The target is an antibiotic biosynthesis monooxygenase from Leptospira, or possibly one domain of it. The site combines a helical surface with an adjoining loop and nearby strand residues.

Target sequence: MIVIVSSYKVLEEKIEEFKRVSAEMAKESLETEEGVLRLDVLQGDGDAARFLFIEAYKSEAARKKHLETPQFVSWRRAVPEWFSQGSTSIQYLPIQTDLQK

Starting minibinder, 93 residues: SLEEALRRVAERISEVDLERYRERLERAAEEEIGAEELNEYPMVRQLLRWMGEGKASDAASALRVESMMSPEEREIGERLAREAIRVFEEEAQ

Predicted starting complex, target first:
Amino acid sequence: MIVIVSSYKVLEEKIEEFKRVSAEMAKESLETEEGVLRLDVLQGDGDAARFLFIEAYKSEAARKKHLETPQFVSWRRAVPEWFSQGSTSIQYLPIQTDLQK
Amino acid sequence: SLEEALRRVAERISEVDLERYRERLERAAEEEIGAEELNEYPMVRQLLRWMGEGKASDAASALRVESMMSPEEREIGERLAREAIRVFEEEAQ
């Protein structure tokens, strides 16, 4: 199982668009990709322009397959010009989780 | 590493005339990569914008995020980063 936490900050005028396209991509992936175990799209409660994605995949192969899907490619092509800062993405080792190993 | 070199550029950006650096970087990017490839990839354009604004540290952070760029796009972004470092070193002389 691969767990990744990604962080994005967007231009204030793009917050609502980012929410919509990110939620749509996450929903499509969860519905259609067996290898996607979790794809949470979270917004900062004290910073509306800050977003956190909590991602879990069955394997590295499943994660790479997700990156090639039409909905992810569409998302990746739409959002870069909306970023106000460089993104981060950090892999974590699951010590305790409700996801099956 | 490329990320470390970009962060050093960001730390030292006040050593150069930023407007002249941006203009030279944009010219170098067009010559070495080409307008077609620069226009094809939104993240490559965003990297160029950040570097030309003196925000090479944001570009460095973005280059570490595998998911934001296809392998082809990442290769182009890394070529762009190498040009930004070269142009900076020439301007800082």

At the outset, the binder's third and fourth helices meet target Arg77, Pro80 and Glu81. Its fourth and fifth helices cover the target loop around Gly86, and the binder loop that follows reaches target Phe72, Trp75 and Phe83. All structures and binding effects here come from computation, not measurement. Each step edits the best design so far, called the reference.

## Step 1: Position 43

With aspartate in place of binder Met43, predicted affinity falls sharply. Methionine rests against target Pro80, whereas the variant cannot be placed reliably on the target. A short, charged side chain is probably a poor partner for the nonpolar proline ring. The starting design remains the reference.

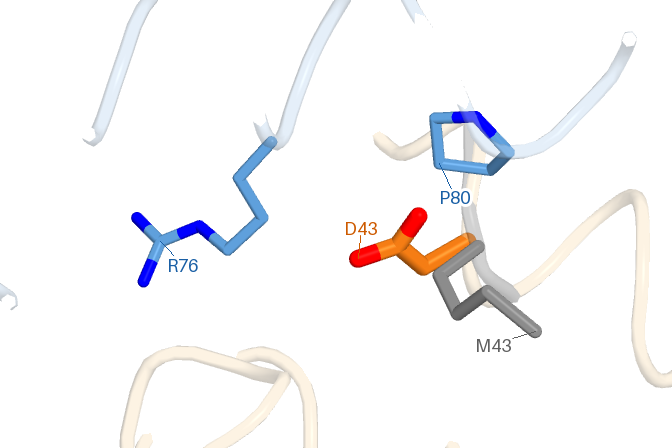
Aspartate (orange) in place of binder Met43 (gray), overlaid on the earlier pose, with target Arg76 and Pro80 in blue. Only one of the repeated predictions is pictured each time, with dashes for its possible hydrogen bonds; a bond that most other predictions lack is treated as absent in the text.

## Step 2: Positions 21, 49 and 61

Phenylalanine in place of binder Tyr21, lysine in place of Arg49 and glutamine in place of Ser61 are together predicted to strengthen binding. Serine simply touches target Gly86, while the longer glutamine also hydrogen-bonds to its backbone and reaches target Thr88. Lys49 gives up arginine's salt bridge to target Glu81, and position 21 has no lasting target contact either way. Binder Met68 also picks up target Arg76. Glutamine offers a plausible explanation, but its effect is not isolated. All three edits carry forward.

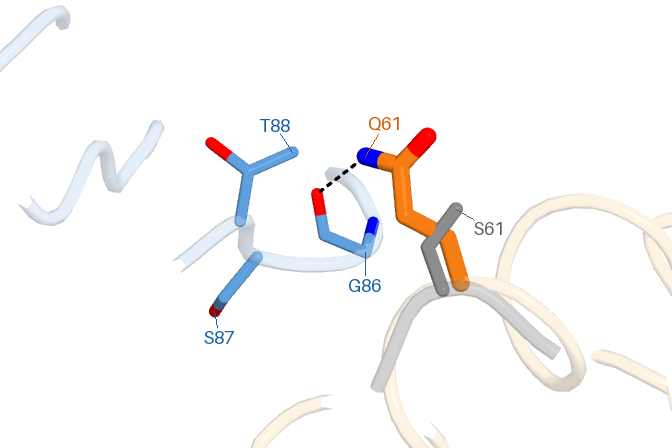
Glutamine in place of binder Ser61, with target Gly86, Ser87 and Thr88.

## Step 3: Position 69

Between the reference and a variant with phenylalanine in place of binder Met69, the better predicted binder is the variant. Both side chains only graze target Arg76, so direct contacts do not explain the gain. A new salt bridge from binder Glu73 to that arginine may contribute. Phe69 is kept.

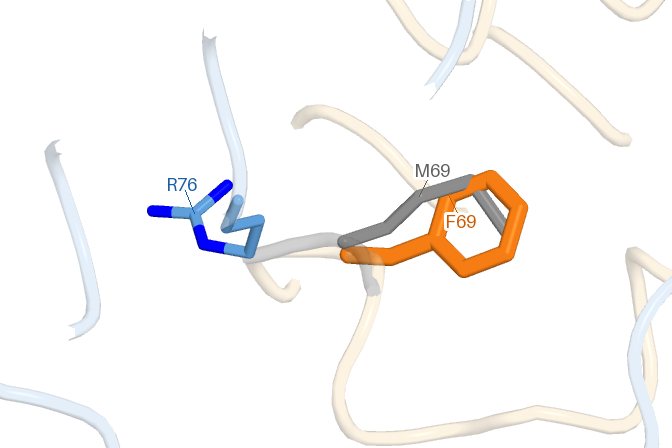
Phenylalanine in place of binder Met69, with target Arg76.

## Step 4: Position 42

With tyrosine in place of binder Pro42, binding is expected to drop far below the reference. Proline fits against target Arg77 and Pro80, and the variant has no dependable binding position. The large aromatic ring may crowd this spot, or the fourth helix may need proline's backbone constraint. Pro42 stays.

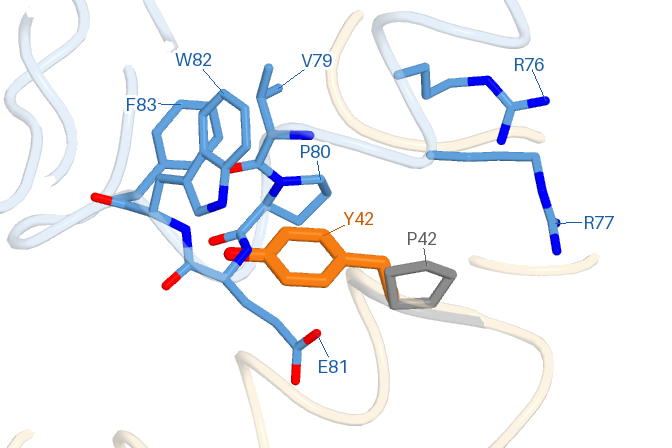
Tyrosine in place of binder Pro42, overlaid on the earlier pose, with target Arg77, Pro80 and Glu81.

## Step 5: Positions 43, 67 and 69

Given phenylalanine in place of binder Met43, aspartate in place of Ser67 and methionine in place of Phe69, the target is predicted to be bound less well. Position 43 still meets target Pro80, and binder Pro42 and Arg45 gain packing against target Glu81. Asp67 keeps serine's contact with target Leu67 and forms a salt bridge to target Arg63, but lies near the like charge of target Glu55. Position 69 still only brushes target Arg76. Repulsion or the reversal of step 3 could explain the loss, though the edits cannot be separated. None is kept.

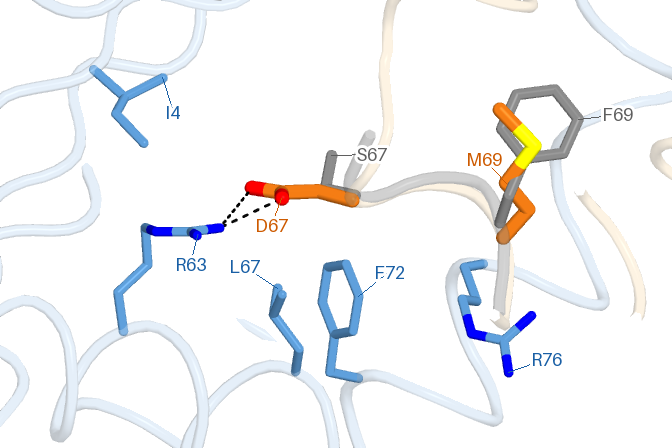
Aspartate in place of binder Ser67 and methionine in place of Phe69, with target Arg63, Leu67 and Arg76.

## Step 6: Position 46

With leucine in place of binder Gln46, modelled affinity decreases greatly. The side chain's contact shifts from target Pro80 to Phe83, while binder Ser67 gains target Phe72 and binder Met68 gains target Pro80. These reasonable-looking contacts do not account for the loss. The reference stands.

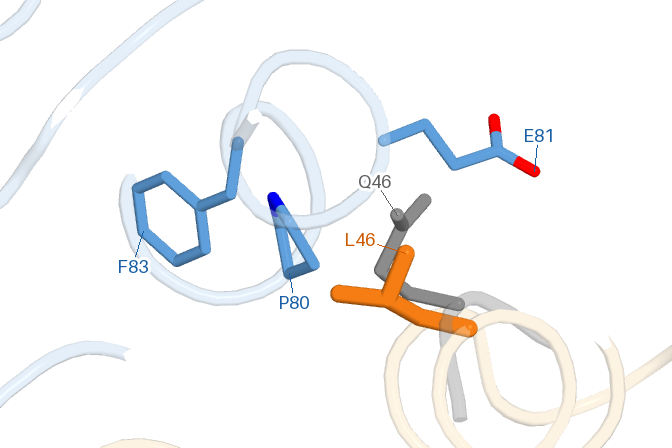
Leucine in place of binder Gln46, with target Pro80, Glu81 and Phe83.

## Step 7: Position 69

Arginine in place of binder Phe69 is predicted to weaken binding severely. Phenylalanine sits at the edge of target Arg76, and the variant yields no trustworthy complex. Repulsion between the arginines is a possible cause. Phe69 remains.

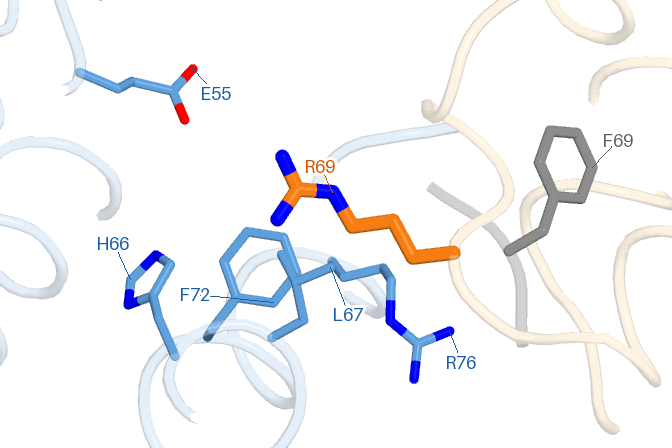
Arginine in place of binder Phe69, overlaid on the earlier pose, with target Phe72 and Arg76.

## Step 8: Position 68

Of the reference and a variant with leucine in place of binder Met68, the variant is computed to bind better. Leucine retains the contacts with target Trp75 and Phe83 but lets go of Arg76. Binder Glu73 also loses its salt bridge to that arginine, while binder Glu66 regains one to target Arg63, present at the start. A branched, less flexible side chain may suit the aromatic patch better. Leu68 joins the reference.

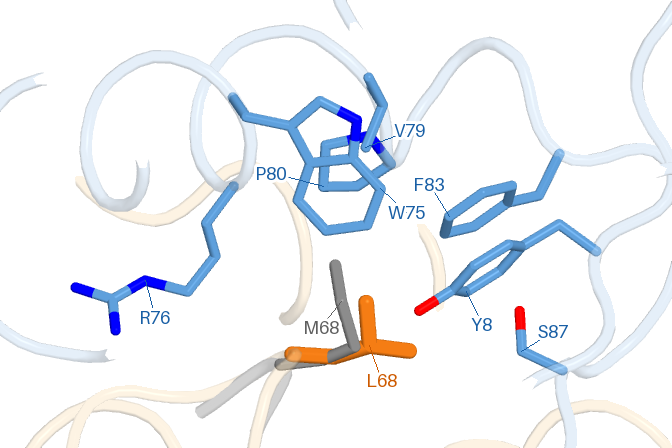
Leucine in place of binder Met68, with target Trp75, Arg76 and Phe83.

## Step 9: Position 50

With glutamine in place of binder Trp50, binding is expected to fall steeply. The broad indole ring lies across target Phe83, Gln85 and Gly86. Glutamine probably cannot cover that surface, and the variant's placement is uncertain. Trp50 stays.

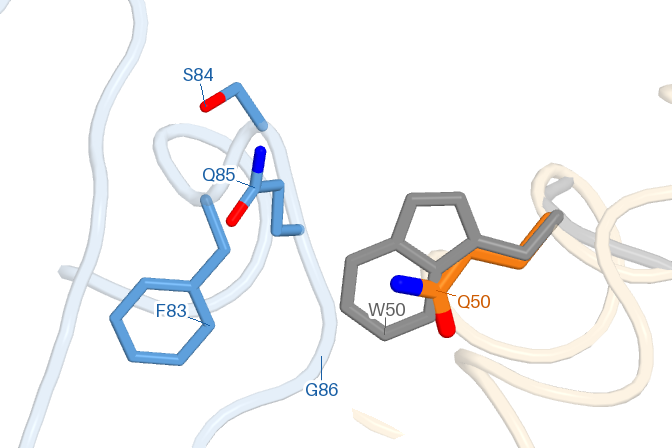
Glutamine in place of binder Trp50, overlaid on the earlier pose, with target Phe83, Gln85 and Gly86.

## Step 10: Positions 40, 42 and 65

With aspartate in place of binder Glu40, methionine in place of Pro42 and leucine in place of Val65, the target is predicted to be bound far worse. In the reference, Glu40 holds target Arg77 through a salt bridge and a backbone hydrogen bond, Pro42 meets target Arg77 and Pro80, and Val65 lies along target Ser87 to Ser89. No reliable complex emerges. Altered reach or bulk at any of these positions could be responsible, and all three edits are dropped.

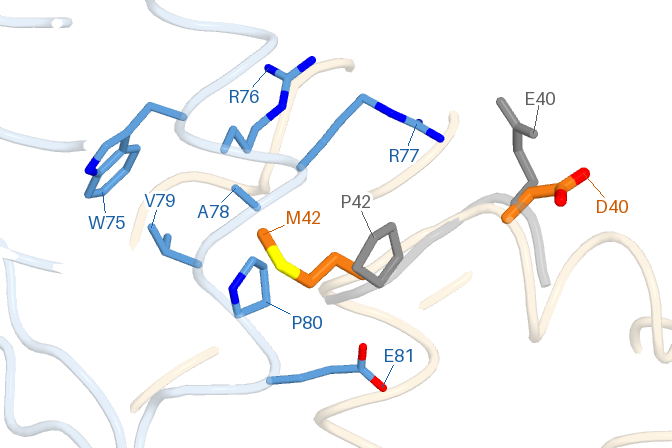
Methionine in place of binder Pro42 and aspartate in place of Glu40, overlaid on the earlier pose, with target Arg77 and Pro80.

## Step 11: Position 67

With glutamate in place of binder Ser67, predicted affinity is roughly maintained. Glutamate keeps the contact with target Phe72, adds target Leu67 and hydrogen-bonds to target Ser6 and Ser89. It also approaches target Glu55, whose negative charge may cancel those gains. The reference keeps serine.

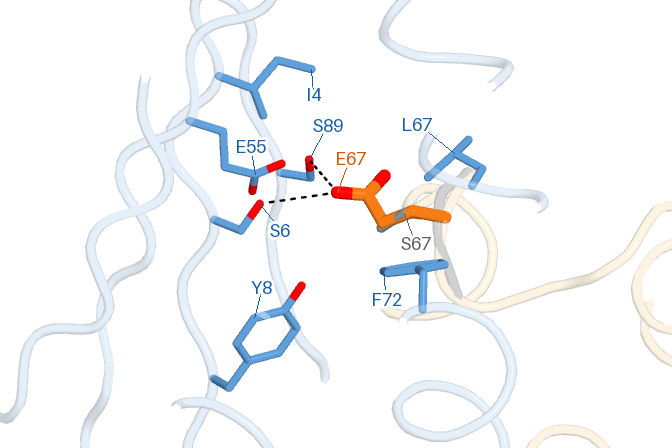
Glutamate in place of binder Ser67, with target Ser6, Glu55, Phe72 and Ser89.

## Step 12: Position 61

Aspartate in place of binder Gln61 is predicted to leave binding about the same. It still touches target Gly86 but loses the backbone hydrogen bond and the contact with target Thr88. That cautions against crediting step 2 to those interactions. Gln61 is retained.

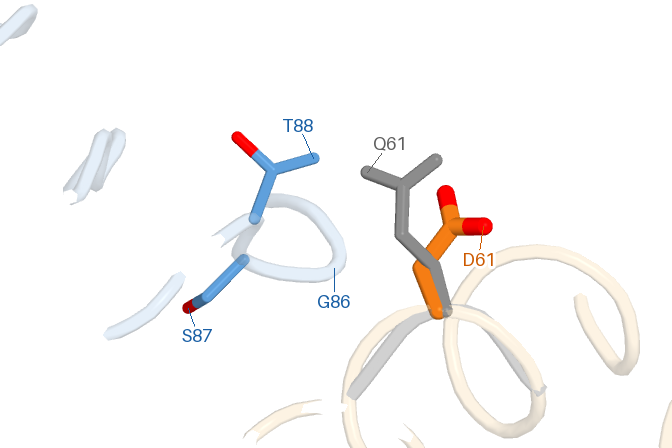
Aspartate in place of binder Gln61, with target Gly86, Ser87 and Thr88.

## Step 13: Positions 46, 68 and 70

Against a variant with asparagine in place of both binder Gln46 and Leu68, and aspartate in place of Ser70, the reference is by far the better predicted binder. Gln46 meets target Pro80, Leu68 meets target Trp75 and Phe83, and Ser70 skims target Arg76. The variant's contacts cannot be assigned with confidence. A polar amide facing the aromatic patch is one suspect, though it is not tested alone. The edits are discarded.

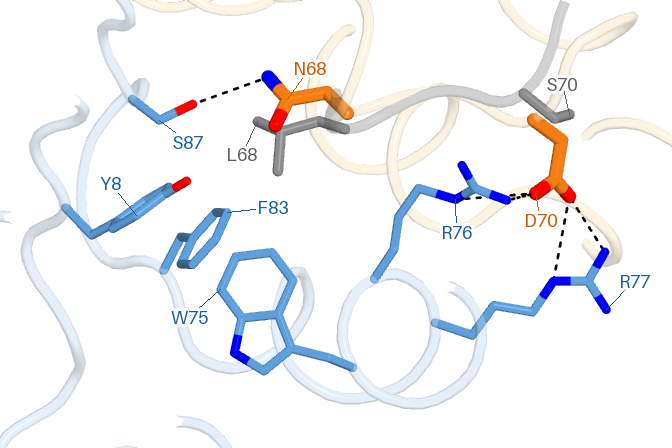
Asparagine in place of binder Leu68 and aspartate in place of Ser70, with target Trp75, Arg76 and Phe83.

## Step 14: Positions 40, 50 and 73

With lysine in place of binder Glu40, glutamate in place of Trp50 and histidine in place of Glu73, binding is expected to decrease greatly. No convincing arrangement is found. Lysine reverses the charge facing target Arg77, and glutamate removes the ring covering the target loop, so either could hurt. Glu73 has only marginal contact with target Arg76. The reference is unchanged.

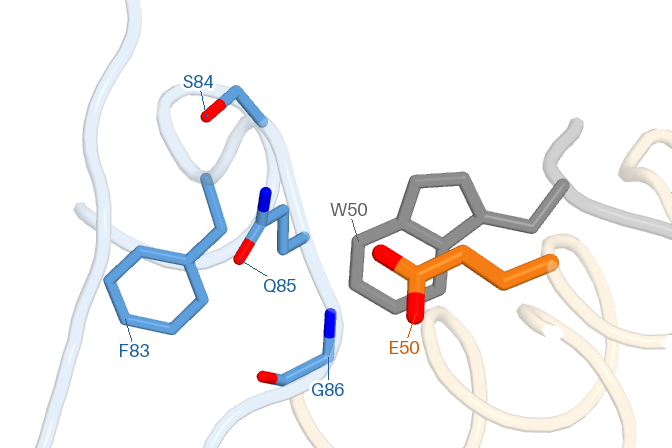
Glutamate in place of binder Trp50, with target Phe83, Gln85 and Gly86.

## Step 15: Positions 62, 65 and 69

Given serine in place of binder Ala62 and tyrosine in place of both Val65 and Phe69, the target is predicted to be bound much more weakly. Ala62 scarcely reaches target Gly86 and Ser87, and Phe69 grazes target Arg76, whereas Val65 sits directly against target Ser87 to Ser89. Tyrosine may be too bulky there, but with three edits and an unresolved complex, the cause stays open. None carries forward.

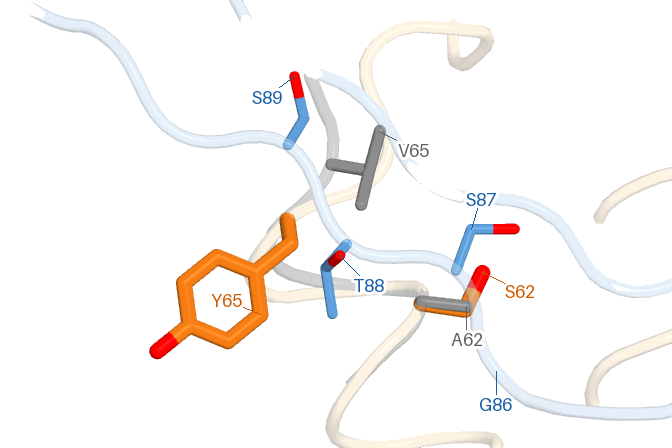
Tyrosine in place of binder Val65 and serine in place of Ala62, overlaid on the earlier pose, with target Gly86 to Ser89.

## Step 16: Positions 67, 69 and 70

Phenylalanine in place of binder Ser67, aspartate in place of Phe69 and arginine in place of Ser70 are predicted to weaken binding drastically. Ser67 adjoins target Phe72, and the other two lie at the fringe of target Arg76. The variant settles into no clear position. Changing so much bulk and charge may disturb the binder loop, though no single edit can be blamed. The reference holds.

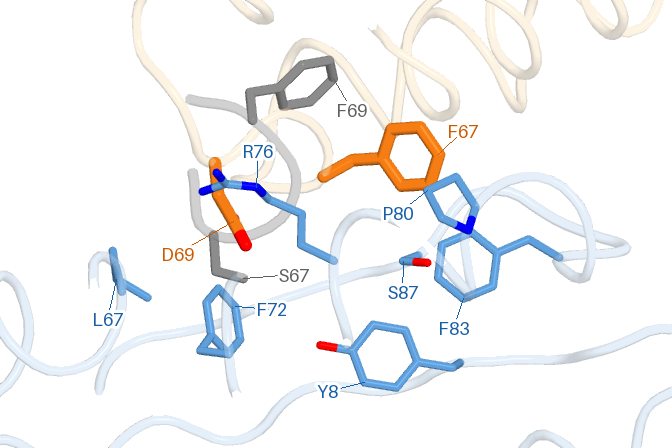
Phenylalanine in place of binder Ser67 and aspartate in place of Phe69, overlaid on the earlier pose, with target Leu67, Phe72 and Arg76.

## What the target wants

The best design comes from step 8 and carries Phe21, Lys49, Gln61, Leu68 and Phe69. It is predicted to bind far better than the start, with a confidently modelled interface.

Final sequence: SLEEALRRVAERISEVDLERFRERLERAAEEEIGAEELNEYPMVRQLLKWMGEGKASDAAQALRVESLFSPEEREIGERLAREAIRVFEEEAQ

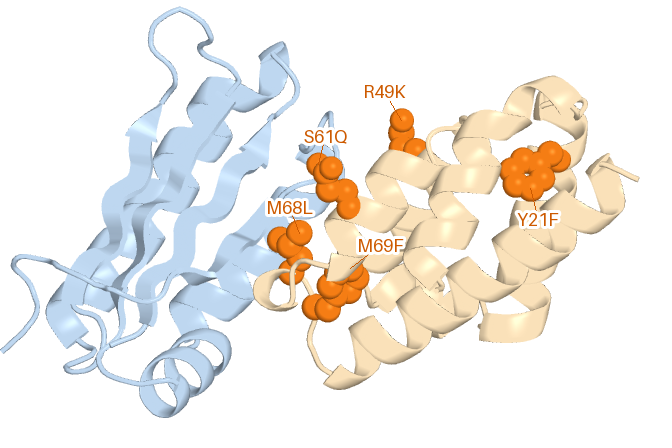
The final complex, with the target pale blue, the binder pale orange and side chains that differ from the start as orange spheres.

The predictions favor a binder that covers target Trp75, Pro80, Phe83 and the adjoining loop with well-fitted nonpolar side chains: proline at 42, methionine at 43, tryptophan at 50 and leucine at 68. More hydrophobic is not always better, since position 46 prefers glutamine to leucine. Position 69 prefers phenylalanine despite little direct contact.

Around this core, the favored design pairs binder Glu40, Arg45 and Glu66 with target Arg77, Glu81 and Arg63, respectively. Binder Asp58 hydrogen-bonds to the target Gly86 backbone, and compact Val65 lies along target Ser87 to Ser89, though none of these positions is tested alone. Binder position 61 tolerates aspartate and 67 tolerates glutamate, without clear gain.

The predictions argue against aspartate at 43, tyrosine at 42, a smaller polar residue at 50 and arginine at 69. Combined edits add more tentative warnings against positive charge at 40, extra bulk at 65 and polarity at 68.